Reading a minibinder's interface, one substitution at a time

The surface this binder covers is a mostly greasy patch on a DUF2726 domain-containing protein from Avibacterium paragallinarum. Two helical stretches, two neighbouring strands and several loops form it, with a few polar and charged side chains around the oily centre. The binder is a 71-residue minibinder, which lays an opening loop, its first helix and its last helix against that patch. Everything reported here about structure and binding is computed from structure-based predictions, and none of it has been measured.

Target sequence: MNHSEQRLFQKLKMSFPDYYIFPQIPFSCIATPKQYNQKLFWKINQKRVDFLLCNQQLEALLIIELDGPIHKSKKQSDKERDKFFKCIGLNTLRIDVEALKALDLETLKKQVWEKIKN
Starting binder: MPKKVNLLGHDFKALEKAFEAFIDAFKGTKYEKELKKIFKEFMDEVKKDPSIKKSPKKFLEFADKMQKVVS

This is the structural model for those sequences.
Amino acid sequence: MNHSEQRLFQKLKMSFPDYYIFPQIPFSCIATPKQYNQKLFWKINQKRVDFLLCNQQLEALLIIELDGPIHKSKKQSDKERDKFFKCIGLNTLRIDVEALKALDLETLKKQVWEKIKN
Amino acid sequence: MPKKVNLLGHDFKALEKAFEAFIDAFKGTKYEKELKKIFKEFMDEVKKDPSIKKSPKKFLEFADKMQKVVS
């Protein structure tokens, strides 16, 4: 992981010490072939999410993505991916890398729980 | 009707890839050697007793060991 990703990982571990945090999880570990169409499968079959938050039974609660500098085509691909996972019951929290240093643990907890609920 | 996704509900090959990705995320860190050791020990146990592939208890114990190394 790069430095920014390591910082977010440590903040997640401190905020959720009784939960599992999986970095760099392949999409194939989260979604099955029956949950894609063929076109979407080609887009996501070699991709990974930055972080997956799981409870103590390894149920997936939230995808967490650390967003670097963004251009228009990347934003559209991100929207399509997030919509796909939302359709299988898994929301995505996106955190700007520029906001990471100032992100305190209580704010992170609140953002995570709000995104799980919504 | 959100459907809960569970990592234990996938085949063992997918779970193996998830832990390989975990170790790779810590490549070059002080955690890499211990993570690799724990993973090798678990895979050796599975080789000796394949019923572990269907044991949620054993898999959760292994996942917990991996998380504690990097805590």

In the starting model, the binder's loop runs along the target's Ile30 and the stretch from Gln57 to Ala60. Binder Val5 and Leu7 pair backbone to backbone with target Ala60 and Leu58, and Leu7 also sits against target Phe22, Leu52 and Cys54. The first helix lies over target Met1, Phe9, Phe22, Pro23 and Cys29. The last helix meets target Phe9, Lys13, Tyr20, Ile21 and Leu58. Each trial below is compared with the incumbent, the best design up to that point, and a substitution is carried forward only when its trial replaces the incumbent.

Trial 1 combines Val5Ile, Ala14Met and Leu60Trp. Val5, in the loop, rests on target Ile30, Ala60 and Ile88; Ala14, on the first helix, only grazes Ser28 and Cys29; Leu60, on the last helix, covers Leu58. On this binder, the trio is predicted to bind the target more loosely, so the starting design remains the incumbent. All three new side chains are larger and gain contacts: Ile5 reaches target Leu90, Met14 settles on Ser28, and Trp60 adds Gln57. Perhaps the added bulk fits poorly somewhere, but the contacts do not show where.

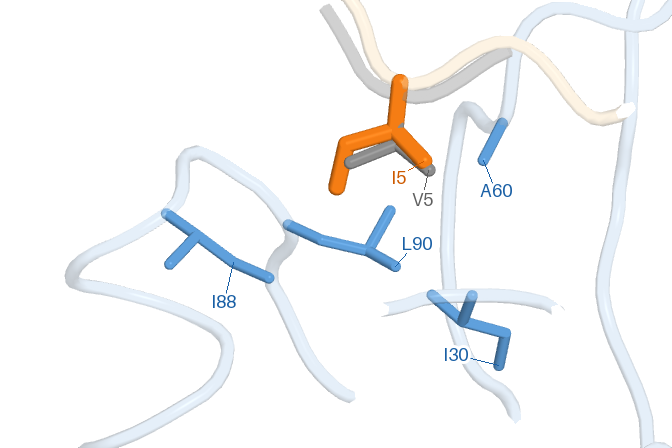
Val5Ile on the binder beside the target's Ile30, Ala60, Ile88 and Leu90, with the old side chain in gray, the new one in orange and the target in blue. Only one of the repeated predictions is pictured each time, with dashes for its possible hydrogen bonds; the description keeps to bonds found in a majority of the models.

Trial 2 combines Met1Asn, His10Met and Ala14His. Met1 has no steady contact. His10, in the loop, hydrogen-bonds to the backbone of target Cys29 and Ile30 and also touches Thr32, while Ala14 grazes Ser28 and Cys29. Against the incumbent, this variant wins on predicted affinity and becomes the new incumbent, carrying all three substitutions forward. Met10 gives up the hydrogen bonds but stays against Cys29 and Ile30, and His14 now rests on Ser28 and Cys29. A greasy side chain plausibly suits Cys29 and Ile30, though the trial cannot divide the credit.

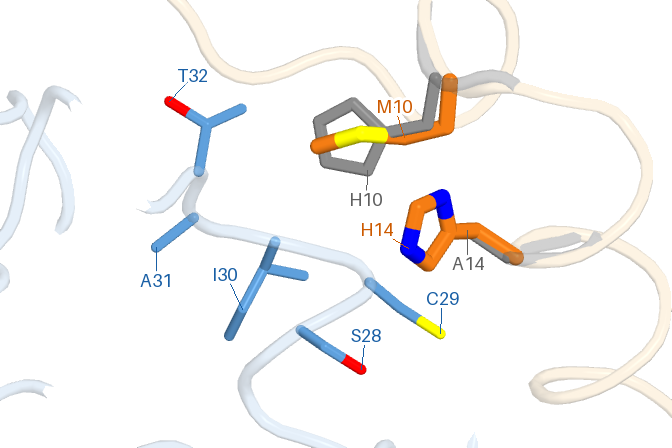
His10Met and Ala14His on the binder near the target's Ser28, Cys29, Ile30, Ala31 and Thr32.

Trial 3 combines Ala18Pro, Ala21Gly and Asp64Pro. The first two lie on the first helix, where Ala18 lightly touches target Ile25 and Cys29 and Ala21 sits on Pro26; Asp64, on the last helix, brushes Tyr20. Within the binder, this combination decreases its predicted affinity for the target, and the incumbent stays. Pro18 gains Phe22 and Ile25, and Pro64 gains Tyr20, but Gly21 loses its firm contact and Met10 comes away from Cys29 and Ile30. Proline and glycine both tend to disfavour helices, so a disturbed binder fold is a likely cause.

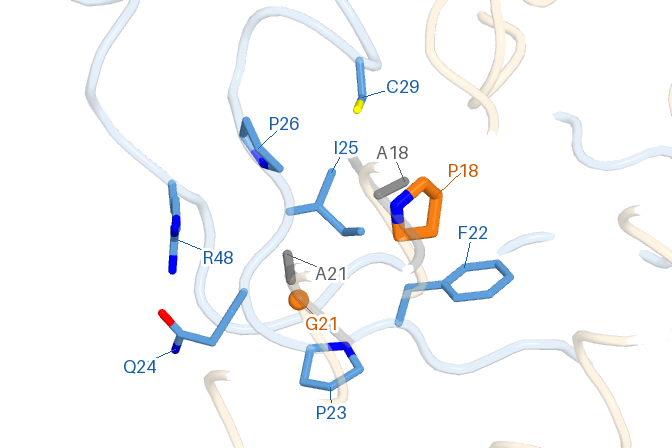
Ala18Pro and Ala21Gly on the binder's first helix, with the target's Phe22, Pro23, Gln24, Ile25, Pro26, Cys29 and Arg48.

Trial 4 makes one substitution, Lys3Ser. Lys3 is in the opening loop, where it makes only slight contact with target Ile88 and Gly89. According to the prediction, the variant binds the target no differently from the incumbent, which is kept. Ser3 still grazes Gly89. With so little contact to begin with, there was probably little to lose.

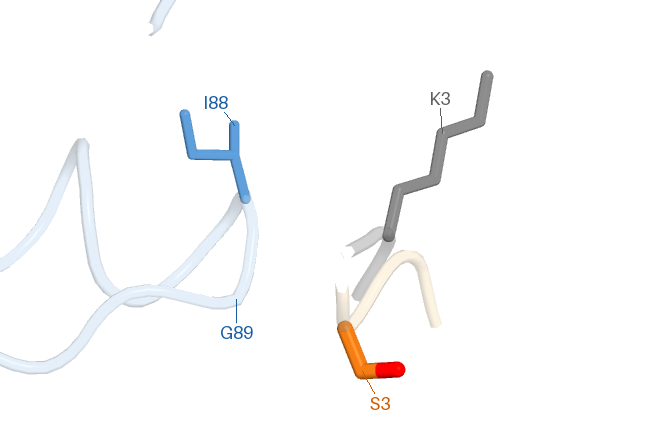
Lys3Ser on the binder beside the target's Ile88 and Gly89.

Trial 5 combines Lys3Arg, Phe19Met and Ala21Ser. Lys3 is the same lightly placed loop residue; on the first helix, Phe19 skims target Phe22 and Ala21 sits on Pro26. When the three are introduced, the predicted complex with the target is no different, and the incumbent stays. Arg3 still only brushes Ile88, Met19 makes firmer contact with Phe22, and Ser21 spreads slight contacts over Pro23, Gln24, Pro26 and Arg48. The changes may be individually neutral or may offset one another.

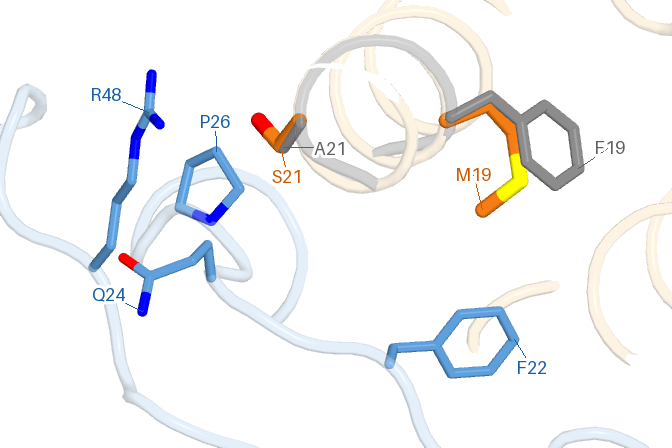
Phe19Met and Ala21Ser on the binder, with the target's Phe22, Gln24, Pro26 and Arg48.

Trial 6 makes one substitution, Ala25Arg. Ala25 is on the first helix, tucked against target Met1 and Pro23, with its backbone hydrogen-bonded to the backbone of Met1. On this binder, Ala25Arg is predicted to bind the target far more loosely, so the incumbent stays. The model does not place Arg25 reliably, so its new contacts cannot be read. A long, charged side chain is probably a poor replacement for a small one in this greasy spot.

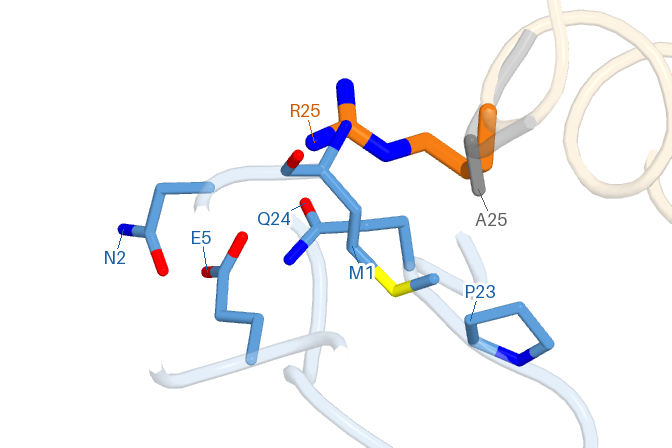
Ala25Arg on the binder near the target's Met1, Asn2, Glu5, Pro23 and Gln24.

Trial 7 returns to the loop with Lys3Ala alone. Lys3 still has only its slight contacts with target Ile88 and Gly89. Against the incumbent, the Lys3Ala variant ties on predicted affinity, and the incumbent is kept. Ala3 continues to graze Ile88. Removing the positive charge costs nothing visible, which suggests that the charge does little here.

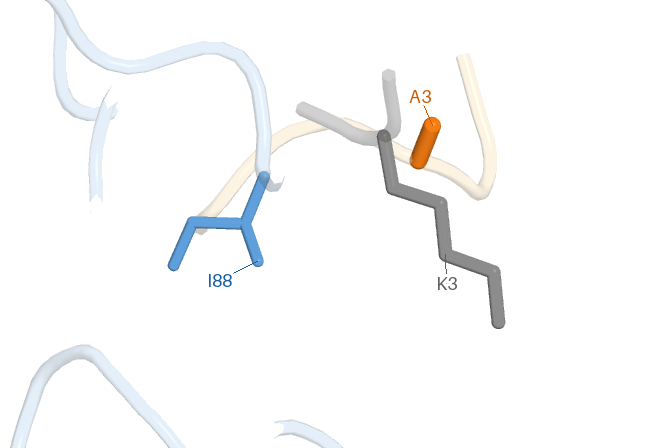
Lys3Ala on the binder beside the target's Ile88.

Trial 8 combines Val5Ala, His14Gln and Lys17Phe. Val5 rests on target Ile30, Ala60 and Ile88 and pairs with the backbone of Ala60; His14 sits on Ser28 and Cys29; Lys17, on the first helix, skims Cys29. Within the binder, this combination decreases its predicted affinity for the target, and the incumbent stays. Ala5 keeps the backbone pairing but touches only Ile30, Gln14 hydrogen-bonds to the backbone of Ser28, and Phe17 moves onto Pro26. The smaller greasy surface at position 5 may contribute, but the trial does not isolate it.

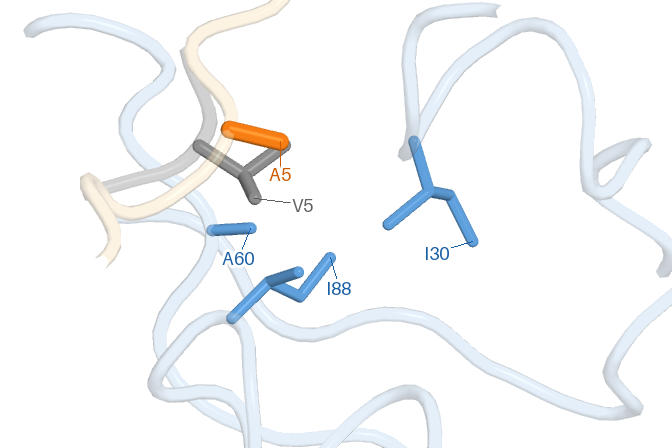
Val5Ala on the binder with the target's Ile30, Ala60 and Ile88.

Trial 9 combines Lys4Ser, Met10Glu and Gln67His. Lys4 has no steady contact, and Met10 covers target Cys29 and Ile30. Gln67, on the last helix, hydrogen-bonds to Lys13 and to the backbone of Ile21 while resting on Tyr20. According to the prediction, the variant binds the target no differently from the incumbent, which stays. Glu10 loses steady contact, whereas His67 keeps the hydrogen bond to Ile21's backbone and touches Lys13, Tyr20 and Phe22. Histidine can still hydrogen-bond, which may help it stand in for glutamine.

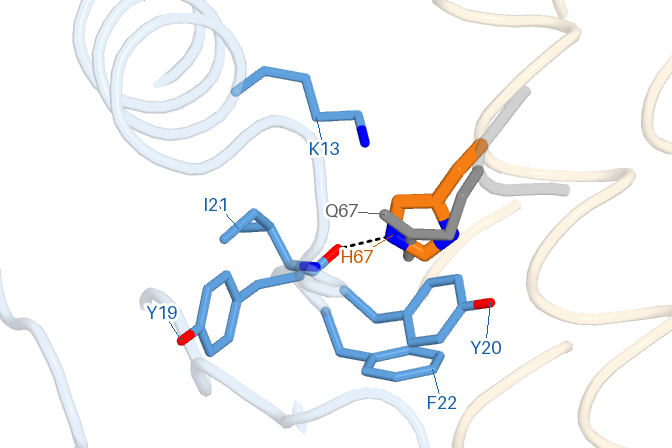
Gln67His on the binder's last helix, with the target's Lys13, Tyr19, Tyr20, Ile21 and Phe22.

Trial 10 combines Leu7Glu, Ala25Leu and Gln67Glu. Leu7 sits among target Phe22, Leu52 and Cys54 and pairs with the backbone of Leu58; Ala25 lies against Met1 and Pro23; Gln67 bridges Lys13, Tyr20 and Ile21. When all three are introduced, the predicted complex with the target is far weaker, and the incumbent stays. The binder shifts on the target. Glu7 has no steady contact, Leu25 turns to Glu5, Gln6 and Pro23, and Glu67 forms a salt bridge with Lys13 but loses Tyr20 and Ile21. A charged Glu7 probably suits the greasy surroundings badly, though the blame cannot be apportioned.

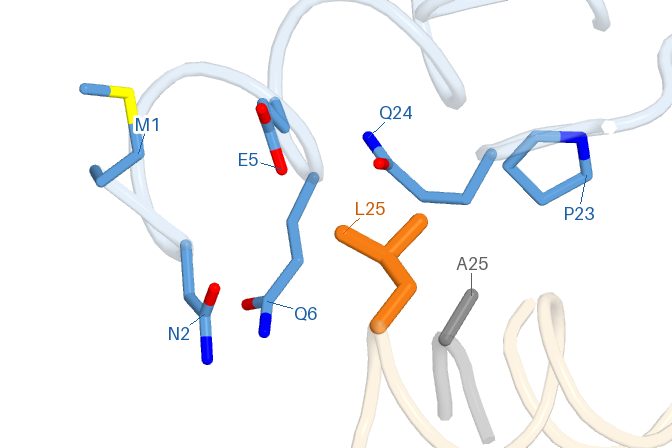
Ala25Leu on the binder near the target's Met1, Asn2, Glu5, Gln6, Pro23 and Gln24.

Trial 11 combines Lys3Arg, Ala25Val and Leu60Ile. Lys3 grazes target Ile88 and Gly89, Ala25 touches Met1 and Pro23 with its backbone bonded to Met1, and Leu60 covers Leu58. On this binder, the trio is predicted to bind the target far more loosely, so the incumbent stays. Val25 gains Gln24 but no longer shows the backbone hydrogen bond to Met1; Ile60 touches Gln57 and Leu58; Arg3 remains loosely placed. Even a modest increase in size at position 25 may be unwelcome, although Leu60Ile could also contribute.

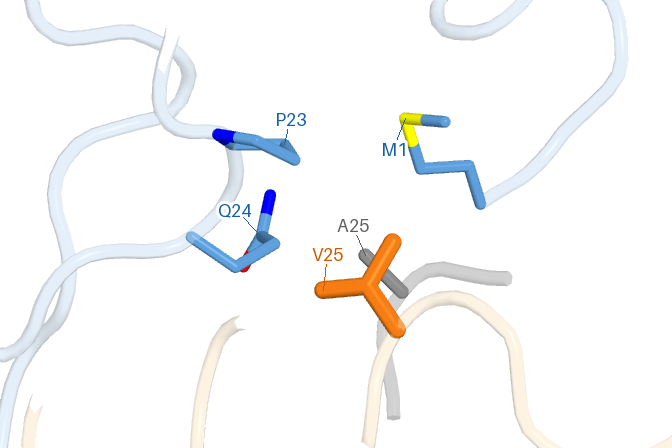
Ala25Val on the binder beside the target's Met1, Pro23 and Gln24.

Trial 12 combines Pro2Arg, Leu7Val and Leu60Val. Pro2 lightly touches target Cys87, Ile88 and Gly89; Leu7 fills the space by Phe22, Leu52 and Cys54 and pairs with Leu58; Leu60 covers Leu58. Against the incumbent, this variant ties on predicted affinity, and the incumbent is kept. The loop settles differently: Val7 moves to Glu59, while binder Leu8 takes up contact with Phe22 and the backbone pairing with Leu58. Val60 touches Tyr20 and Leu58. Leu8 is also greasy, so it may make up for what Leu7 gave.

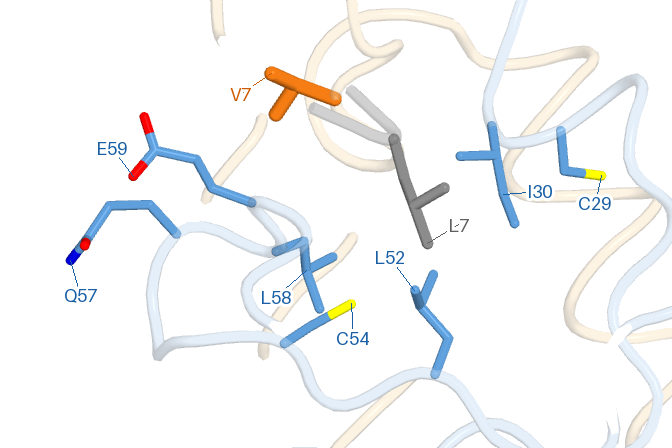
Leu7Val on the binder, with the target's Cys29, Ile30, Leu52, Cys54, Gln57, Leu58 and Glu59.

Trial 13 makes one substitution, Leu60Met. Leu60, on the last helix, rests on target Leu58. Within the binder, this change does not alter its predicted affinity for the target, and the incumbent stays. Met60 spreads slight contacts over Tyr20, Gln56, Gln57 and Leu58. Both side chains are greasy and similar in size, which probably explains the even exchange.

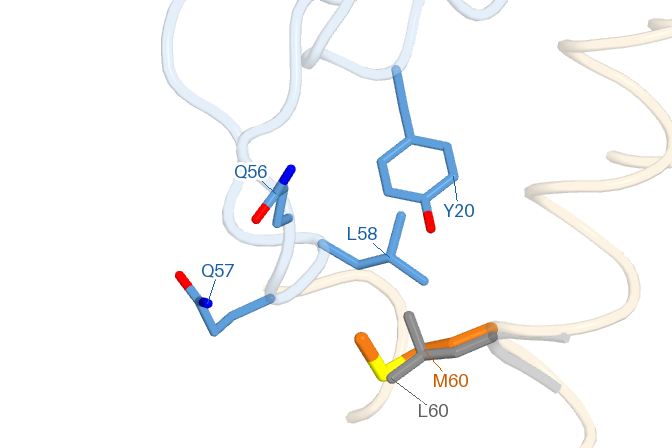
Leu60Met on the binder near the target's Tyr20, Gln56, Gln57 and Leu58.

Trial 14 combines His14Leu, Lys17Tyr and Phe26Met, all on the first helix. His14 sits on target Ser28 and Cys29, Lys17 skims Cys29, and Phe26 lies on Met1 and Phe9. According to the prediction, the variant binds the target no differently from the incumbent, which is kept. Leu14 holds only Ser28, Tyr17 reaches Pro26, and Met26 keeps both of its predecessor's contacts. Methionine is greasy like phenylalanine, so it can plausibly serve against Met1 and Phe9.

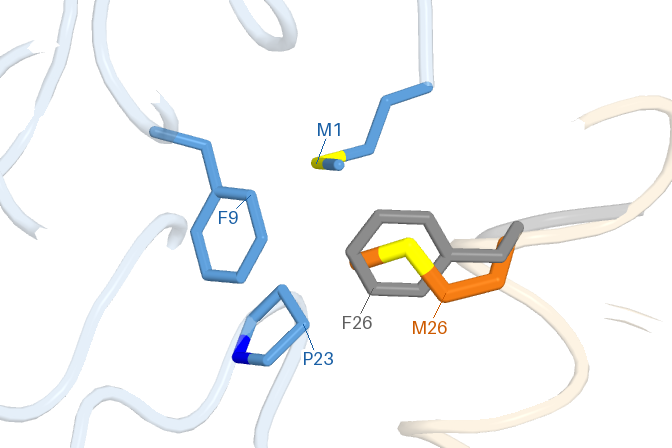
Phe26Met on the binder beside the target's Met1, Phe9 and Pro23.

Trial 15 makes one substitution, Gln67Ile. Gln67 hydrogen-bonds to target Lys13 and to the backbone of Ile21, and rests on Tyr20. When Gln67Ile is introduced, the predicted complex with the target is far weaker, and the incumbent stays. Ile67 keeps Tyr20 but loses both hydrogen bonds. An isoleucine side chain cannot form them, which is the likely reason.

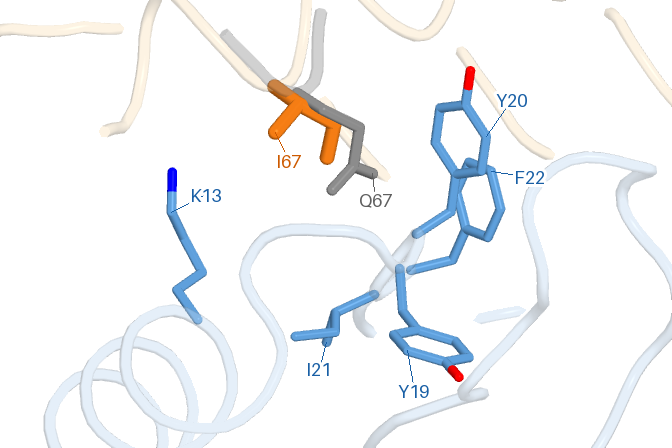
Gln67Ile on the binder, with the target's Lys13, Tyr19, Tyr20, Ile21 and Phe22.

Trial 16 makes one substitution, Ala18Tyr. Ala18, on the first helix, only grazes target Ile25 and Cys29. On this binder, Ala18Tyr is predicted to bind the target far more loosely, so the incumbent stays. Tyr18 makes firm contact with both residues and hydrogen-bonds to the backbone of Cys29, yet binder Leu7 loses Leu52, Met10 loses Ile30 and His14 loses Ser28. The large ring may crowd its neighbours, so that local gains come at their expense.

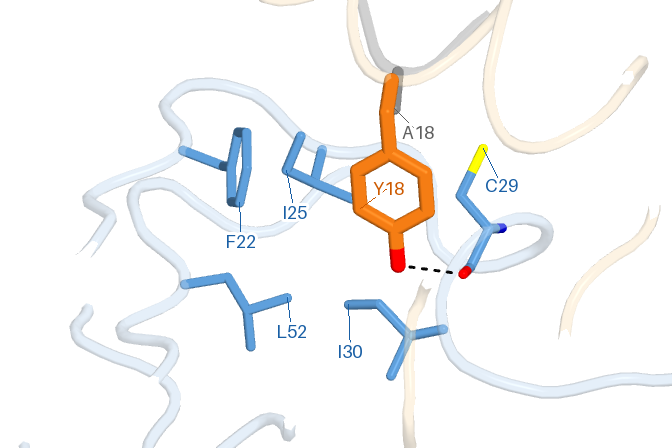
Ala18Tyr on the binder near the target's Phe22, Ile25, Cys29, Ile30 and Leu52.

Trial 17 combines Pro2Ser, His14Ala and Val70Thr. Pro2 brushes target Cys87, Ile88 and Gly89; His14 sits on Ser28 and Cys29; Val70, near the end of the last helix, lies on Phe9. Against the incumbent, this variant loses on predicted affinity, and the incumbent stays. Ser2 has no steady contact, Ala14 keeps only Cys29, and Thr70 remains on Phe9. Smaller or more polar side chains probably offer less greasy contact, but no single substitution can be held responsible.

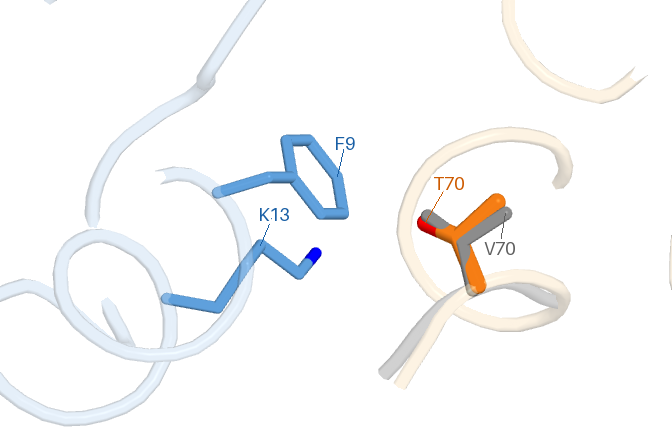
Val70Thr on the binder beside the target's Phe9 and Lys13.

Trial 18 makes one substitution, Ala18Ile. Ala18 still makes only light contact with target Ile25 and Cys29. Within the binder, this change increases its predicted affinity for the target, and the variant becomes the new incumbent. Ile18 rests firmly on Phe22, Ile25 and Cys29. Some neighbouring contacts shift: Leu7 exchanges Leu52 for Leu58, and His14 lets go of Ser28. A mid-sized greasy side chain likely fills this spot without the bulk of tyrosine.

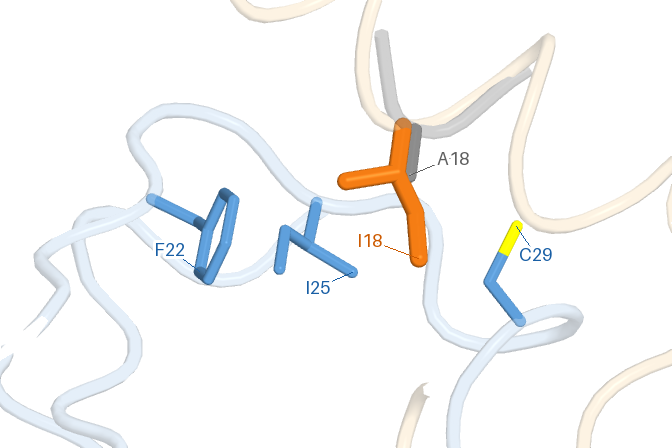
Ala18Ile on the binder, with the target's Phe22, Ile25 and Cys29.

Trial 19 combines Lys3Ser, Leu8Ala and Thr29Ser, now on the incumbent with Ile18. Lys3 brushes target Ile88, Leu8 rests on Leu58, and Thr29, in the loop after the first helix, grazes Gln6. According to the prediction, the variant binds the target no differently from the incumbent, which is kept. Ser3 now hydrogen-bonds to the backbone of Ala60 and touches Leu90, Ala8 stays on Leu58, and Ser29 loses steady contact. The new contacts bring no predicted gain, and why they do not is unclear.

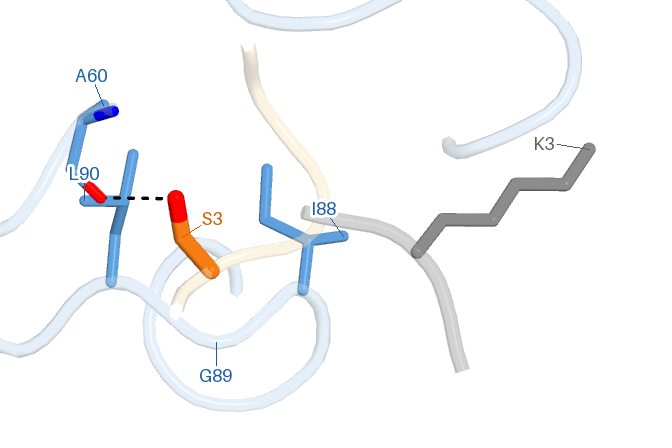
Lys3Ser on the binder, with the old binder laid onto the new pose, near the target's Ala60, Ile88, Gly89 and Leu90.

The best design overall is therefore the one from trial 18, which carries Met1Asn, His10Met, Ala14His and Ala18Ile and is predicted to bind better than the starting binder.

Best binder: NPKKVNLLGMDFKHLEKIFEAFIDAFKGTKYEKELKKIFKEFMDEVKKDPSIKKSPKKFLEFADKMQKVVS

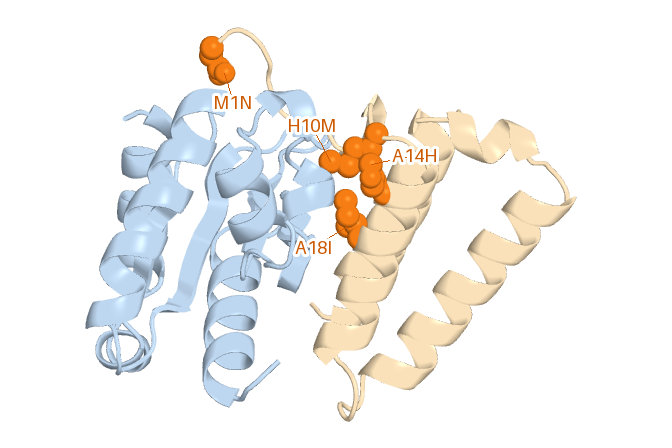
The whole final complex, with the target in pale blue, the binder in pale orange and the side chains that differ from the start as orange spheres.

What this target wants from a binder, as far as the predictions show, is a greasy core with a few well-placed polar contacts. The clearest lessons come from substitutions tried alone. At binder position 18, facing target Phe22, Ile25 and Cys29, the predictions favor isoleucine over alanine and strongly disfavor tyrosine; proline also did worse, but in company. At position 67, they favor a side chain that can hydrogen-bond to the backbone of Ile21. Glutamine does so, histidine is tolerated within a neutral combination, and isoleucine is costly. Glutamate appears only in a much weaker combination. At position 25, against Met1 and Pro23, they favor keeping the small alanine: arginine alone is very costly, and leucine and valine both occur in far weaker combinations.

Other lessons are softer. Position 7 seems to want a greasy side chain near Phe22, Leu52 and Cys54, since glutamate appears in a failing trio and valine in a neutral one. Position 60 accepts methionine, and valine in a neutral combination, while tryptophan and isoleucine appear only in weaker ones. Methionine at 10 and histidine at 14 arrived together in an improved design, so their separate worth is unknown; later combinations that replaced either one were neutral or worse. Position 3 tolerates serine or alanine, and is a poor place to look for large gains. Overall, the predictions favor filling greasy gaps with side chains of fitting size, keeping the polar contacts of Gln67, and avoiding bulk or charge where the fit is close. A new contact, taken by itself, does not promise stronger predicted binding.